User: A lone tyrosine sits among the aliphatic, polar and charged side chains of a mostly helical site on a WD40 repeat domain-containing protein from Cyanobacteriota. What does a 75-residue minibinder need there?

The target is: MVEKHSENTAKDDPNKYDAAKYNERSFSTLIRAIHLSQGYFSFVLVNCNSLELRQQIVDRLQVTCTHKPQQLLLPKSATTLYTTIAAEVDSEQPPALMILGLESVESIDRLLVSTNLVCSEFSKKFSFPVIFWVTDELLRKIIRTAPDLYNRMTTIRFISQLTVDS

The starting binder is: QFTRLEKLEEGADHALEIIEHYLREGKKSEEEIKRDARELLKEIIRQTGAYSESIKEEYERKLDELVRENRERKQ

The predicted pose of the binder on its target:
Amino acid sequence: MVEKHSENTAKDDPNKYDAAKYNERSFSTLIRAIHLSQGYFSFVLVNCNSLELRQQIVDRLQVTCTHKPQQLLLPKSATTLYTTIAAEVDSEQPPALMILGLESVESIDRLLVSTNLVCSEFSKKFSFPVIFWVTDELLRKIIRTAPDLYNRMTTIRFISQLTVDS
Amino acid sequence: QFTRLEKLEEGADHALEIIEHYLREGKKSEEEIKRDARELLKEIIRQTGAYSESIKEEYERKLDELVRENRERKQ
């Protein structure tokens, strides 16, 4: 004798499906941005609020992308971006560089101001895309504090669920 | 949040770090590097809309120091 016992709400999460579809387009865009930037400098901003999702995408890039990004975790003490990148790639330029930990930099406002003022120098030295991983909070800070840098960026967004407009 | 003069100072400090990198790279002459350094500061002054004779003088002093230190490393 089977009692009524149906709780089936997990299968009815349309936001989960929509996010996955959105993110597949974003991933394709990111792969294409890396491919098209080979031999040229570019700034790519990747907005993602979930560390778990970020790690999934980073891992997928390492398996999928022909031009595998090198990872650079910024030291918390970093005050300048150009010099930190230059030190990392001094011996060999990677096909792409992925900047992690920007949100944990102690002097982030100082780093953003200084980077914004010399952003034209990056293309004179580097011939590969530089990819910034940022949260919404950091994205708003970049737009406010480093508008010239932001205006040079290609922006790609990954979501954990559909954004609700307020 | 940063005044125009504070931005100029931060930009100038970062510019000198970039110039130090060019010096260590060894691909440009000292004359070319000094010219590039001065053009970079001029652009930063233009972007910030700020000017300070003391910041400019300190920039020139630090630039001369970087060039001298680079010569000593090459010996």

Reply: The binder's first helix lies against target Y82, V118 and E121, and its second covers target L117. Every structure and binding outcome here is computed by prediction rather than measured.

User: Binder I18, in the first helix, packs against target Y82, V118 and E121. Does I18Y compromise binding relative to the start?

Reply: Yes, it is predicted to, and the design has no reliable placement on the target. A bulky phenol ring may not fit the space isoleucine fills. I18 stays.

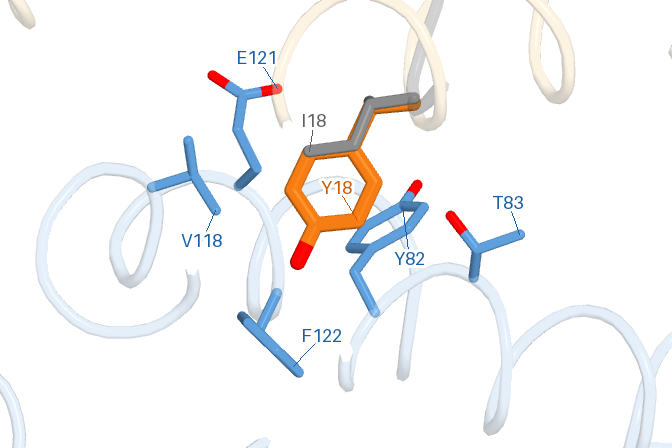
I18Y is overlaid on the earlier pose, with the old side chain gray, the new one orange and target residues, including Y82, V118 and E121, blue. Each close-up shows one of several predicted models, with close polar atoms joined by dashes; only those that persist from model to model count as bonds in the text.

User: Binder F2, in the opening loop, rests on target V113. After F2Y, how well does the design bind?

Reply: About as well as before, by prediction. Tyrosine also rests on V113, so its hydroxyl seems to add little. F2 is kept.

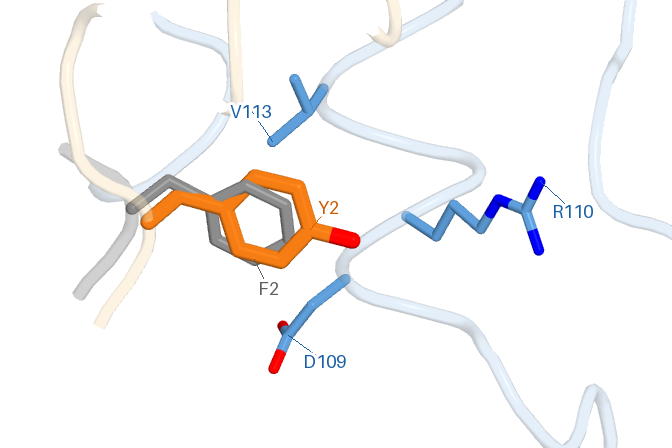
F2Y is shown beside target D109, R110 and V113.

User: In the first helix, binder E10 packs and forms a salt bridge with target R110, while binder E25 pairs with target K125. Is E10P+E25D worth it?

Reply: Probably not; binding is predicted to fall. No dependable bound arrangement emerges. Proline removes a charge and may distort the helix, and aspartate has less reach, so either could be responsible. Both are dropped.

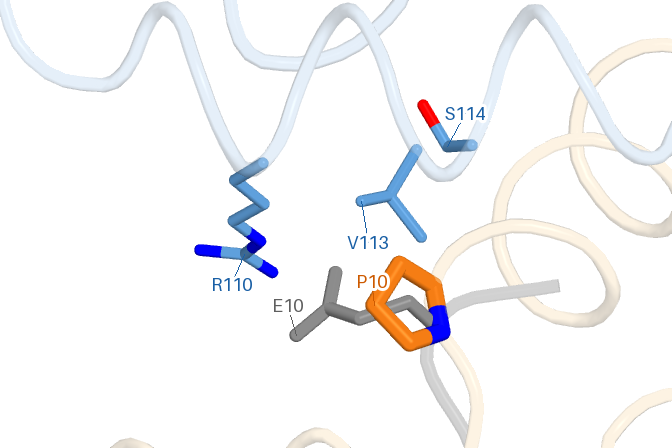
E10P is overlaid on the earlier pose near target R110, V113 and S114.

User: Binder Q1 hydrogen-bonds to target D109. Does Q1N compromise binding?

Reply: No, it is predicted to match the start. The shorter asparagine has no lasting target contact, which suggests this terminal hydrogen bond matters little. Q1 remains.

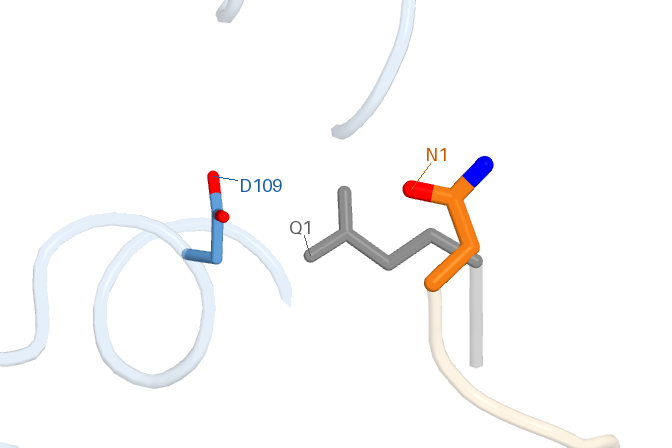
Q1N is shown with target D109.

User: Binder F2 touches target V113, and binder T48, in the second helix, touches target L117. How well does the design bind after F2I+T48R?

Reply: Probably less well, according to the prediction, which cannot place it with confidence. A long, charged arginine may suit the leucine poorly, though losing the aromatic ring could also matter. Neither is kept.

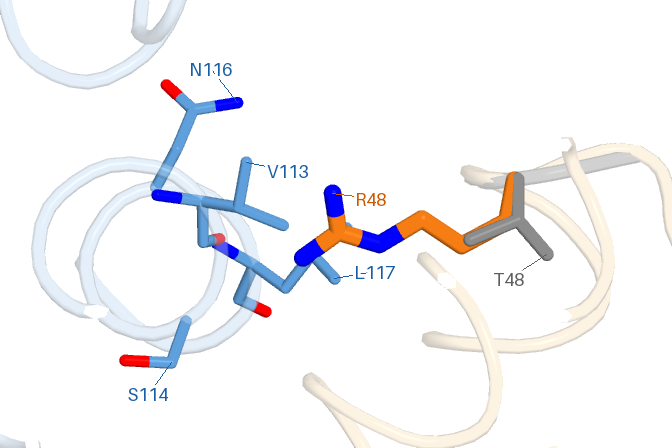
T48R is overlaid on the earlier pose near target V113, S114, N116 and L117.

User: In the first helix, binder H14 nestles among target T80, Y82, S114 and V118, and binder E17 hydrogen-bonds to T80. Is H14N+E17D worth making?

Reply: Probably not; weaker binding is expected. The bound position becomes uncertain. Both replacements are smaller and may fall short of their partners, but their effects cannot be separated. The start remains the best design so far.

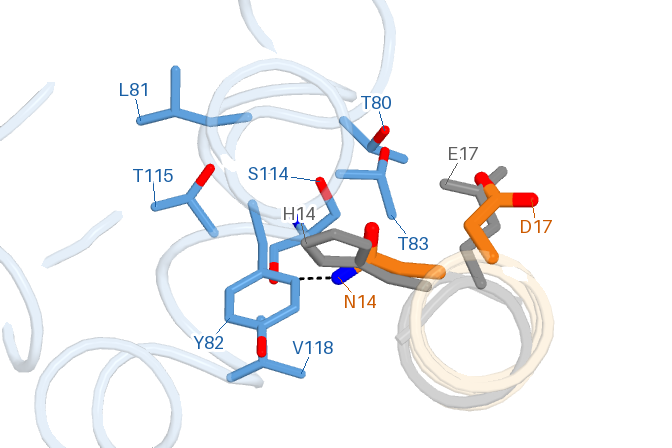
H14N+E17D is shown with target T80, Y82, T83, S114 and V118.

User: Back at binder I18, against target Y82, V118 and E121, does I18K compromise binding?

Reply: Yes, predicted binding drops, and no convincing complex forms. Lysine could in principle pair with E121, but putting its charge against Y82 and V118 probably costs more than that repays. Isoleucine is retained.

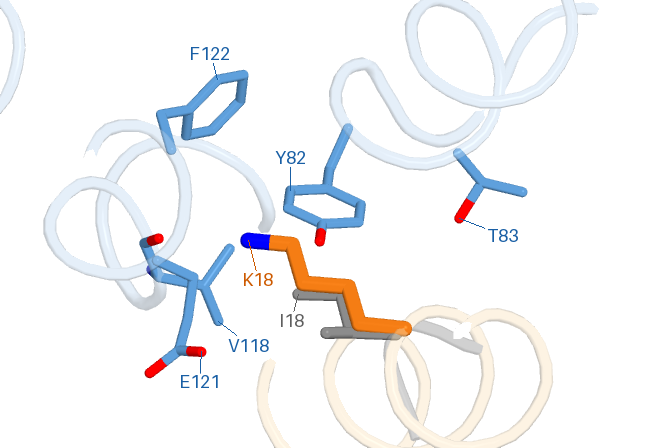
I18K is overlaid on the earlier pose among target Y82, V118 and E121.

User: Binder Y22, in the first helix, hydrogen-bonds to target E121. After Y22R, how well does the design bind?

Reply: Far better than before, the prediction says. R22 forms a salt bridge with E121, and this charge pairing plausibly anchors the helix more firmly than a neutral hydroxyl does. Elsewhere, binder F2 gains packing against target R110, and binder E17 a hydrogen bond to target T83. This becomes the best design so far.

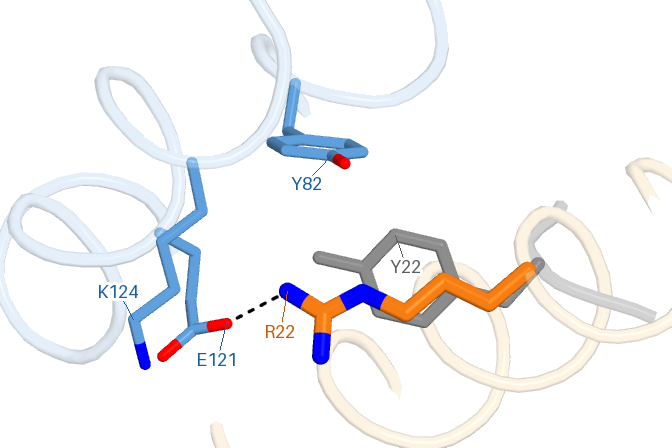
Y22R is shown with target Y82, E121 and K124.

User: In the second helix, binder E43 has no consistent partner, while binder Q47 lies against target L117 and hydrogen-bonds to its backbone. Is adding E43K+Q47M worth it?

Reply: Probably, yes. A large gain in binding is predicted. K43 hydrogen-bonds to target S120, despite sitting near the like charge of target R152, and M47 packs against target L117 and D148. Binder H14 loses its packing with target Y82 but gains a hydrogen bond to the target S114 backbone.

Flexible, nonpolar methionine may cover the leucine better, and lysine adds a polar contact, but neither can take the credit alone. Both carry forward with Y22R.

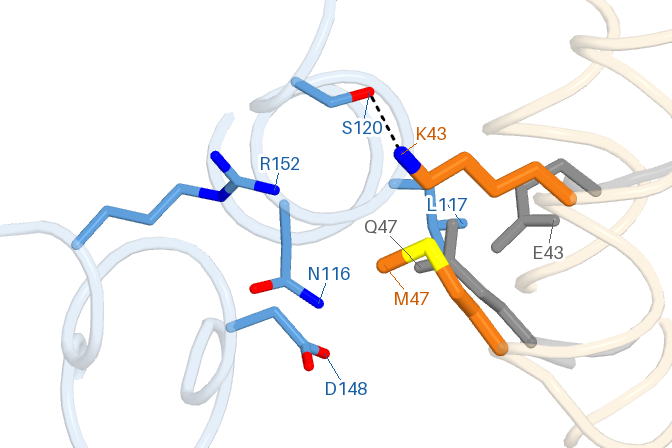
E43K+Q47M is shown with target L117, S120, D148 and R152.

User: Binder I18 still meets target Y82, V118 and E121. Does I18F compromise binding relative to the best design so far?

Reply: Yes, a large loss is predicted, with no trustworthy placement. Phenylalanine is nonpolar, so this and the tyrosine result suggest that an aromatic ring is a poor shape for this spot. I18 stays.

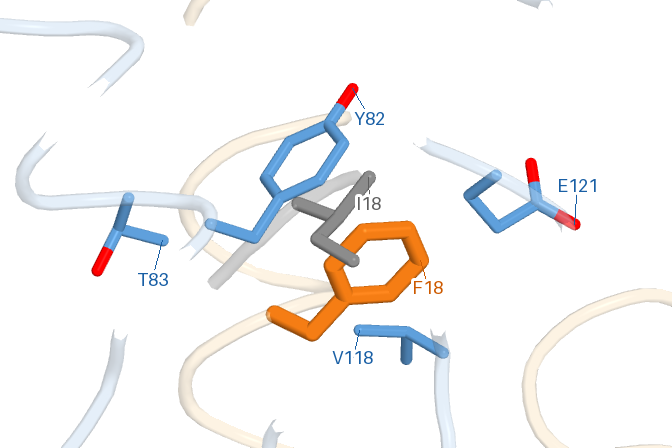
I18F is shown among target Y82, T83, V118 and E121.

User: Binder H14 now contacts target T80, S114 and V118, a turn from where binder I18 meets target Y82, V118 and E121. How well does the design bind after H14N+I18K?

Reply: Far less well, by prediction, and how it would sit is unclear. Lysine here is already unfavorable alone in the starting binder, and asparagine may further loosen the packing around V118. Both are discarded.

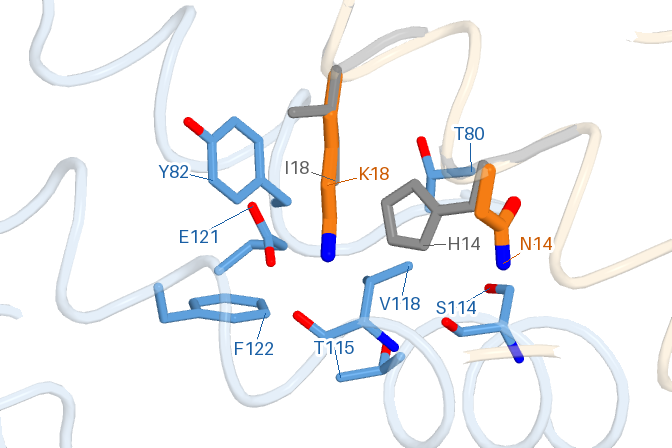
H14N+I18K is overlaid on the earlier pose near target T80, Y82, S114, V118 and E121.

User: Binder H21, in the first helix, touches target A86 and hydrogen-bonds to target D90. Binder D36, in the second, has no stable target contact. Is H21D+D36E worth it?

Reply: Not for binding; little change is expected. D21 trades the histidine's contacts for a salt bridge with target K125, and E36 stays unengaged. Binder E25 is no longer near the like charge of target D90, but binder R22 now sits near that of target K124. These changes may cancel, and neither mutation is adopted.

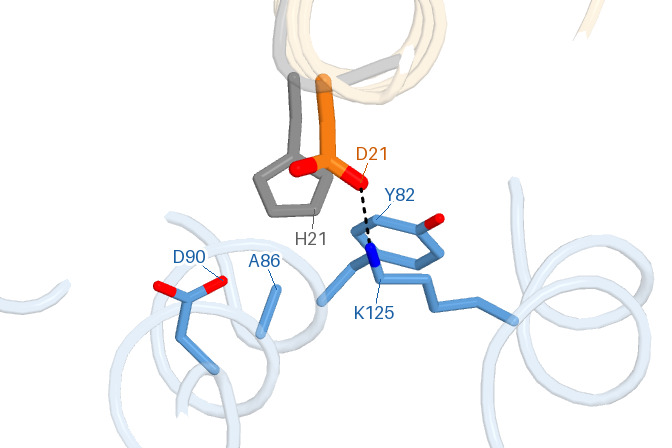
H21D is shown with target Y82, A86, D90 and K125.

User: Binder A15, in the first helix, grazes target V118, and binder M47 lies against target L117 and D148. Does A15I+M47V compromise binding?

Reply: Yes, modelled binding falls sharply. I15 still only brushes V118, V47 scarcely reaches L117 and D148, and binder I18 loses its packing with target E121. Valine's short reach is a likely cause, though the bulkier I15 could also shift the helices. Neither is carried forward.

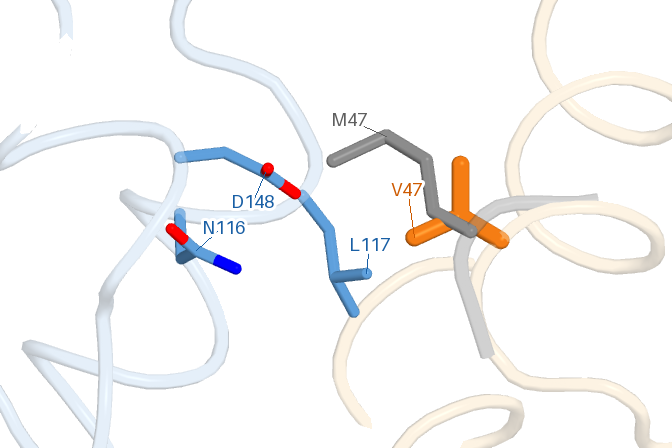
M47V is shown with target N116, L117 and D148.

User: With binder H21 against target A86 and D90, how well does the design bind after H21D alone?

Reply: It is expected to bind about as well as before. D21 again pairs with target K125. Binder E25 packs against that lysine and is no longer close to target D90, while binder H14 regains target Y82. This looks like an even exchange of contacts, so H21 remains.

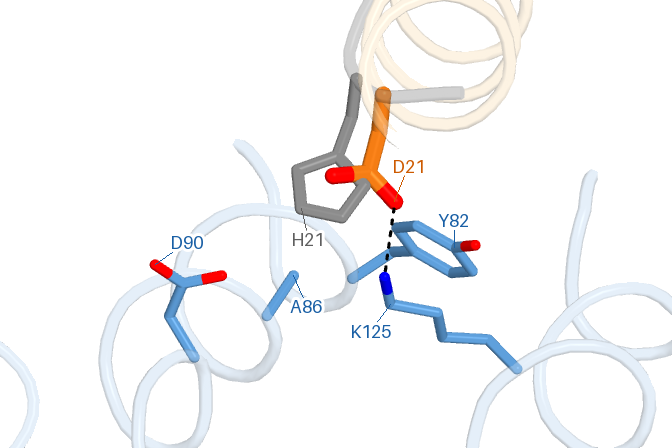
H21D is shown beside target Y82, A86, D90 and K125.

User: In the second helix, binder L40 leans on target E121, and binder M47 on target L117 and D148. Is L40I+M47K worthwhile?

Reply: Probably not; binding is predicted to weaken. Yet I40 still meets E121, and K47 keeps L117 while adding a salt bridge to D148 and a hydrogen bond to the target N116 backbone. Binder K43 also pairs with E121, exchanging target R152 for target K124 as its like-charged neighbor.

The contacts do not explain the loss. Stripping water from lysine may be costly, or branched isoleucine may suit the helix less. Both are dropped.

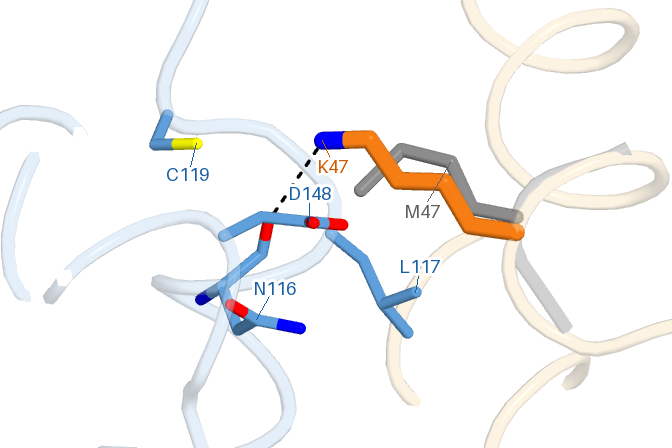
M47K is shown with target N116, L117, C119 and D148.

User: Binder T48 rests against target L117. Does T48V compromise binding?

Reply: No, it is predicted to match the best design so far. Similarly sized valine keeps the contact, suggesting the hydroxyl is dispensable. T48 stays.

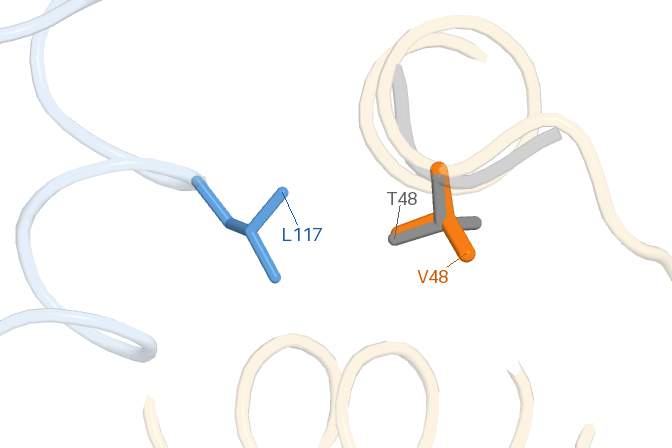
T48V is shown with target L117.

User: Which design is best overall?

Reply: The one carrying Y22R+E43K+Q47M. It is predicted to bind far better than the start, with a confidently modelled interface.

Its sequence is: QFTRLEKLEEGADHALEIIEHRLREGKKSEEEIKRDARELLKKIIRMTGAYSESIKEEYERKLDELVRENRERKQ

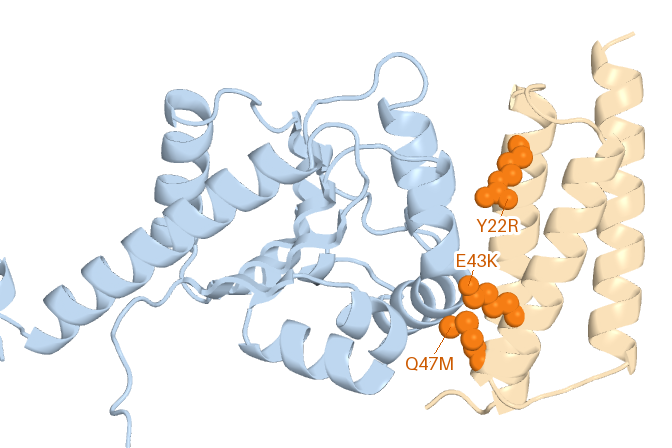
The final complex is shown with the target pale blue, the binder pale orange and side chains that differ from the start as orange spheres.

User: What does this target want from a binder?

Reply: The predictions favor closely fitting nonpolar side chains bordered by polar partners. On the binder's first helix, that means isoleucine at 18 against target Y82, V118 and E121, and arginine at 22 to pair with E121. They also support keeping binder E10 by target R110, H14 by target S114 and V118, E17 by target T80 and T83, and E25 by target K125, though that evidence comes from paired mutations.

On the second helix, they favor long, nonpolar methionine at 47 over target L117 and D148, together with lysine at 43 reaching target S120. Binder I44 and a small side chain at 48, threonine or valine, complete the cover of L117. Q1N, F2Y and H21D make little predicted difference.

They disfavor aromatic rings or lysine at 18 and, less certainly because each comes with another mutation, proline at 10, shorter side chains at 14 and 17, valine or lysine at 47, and arginine at 48.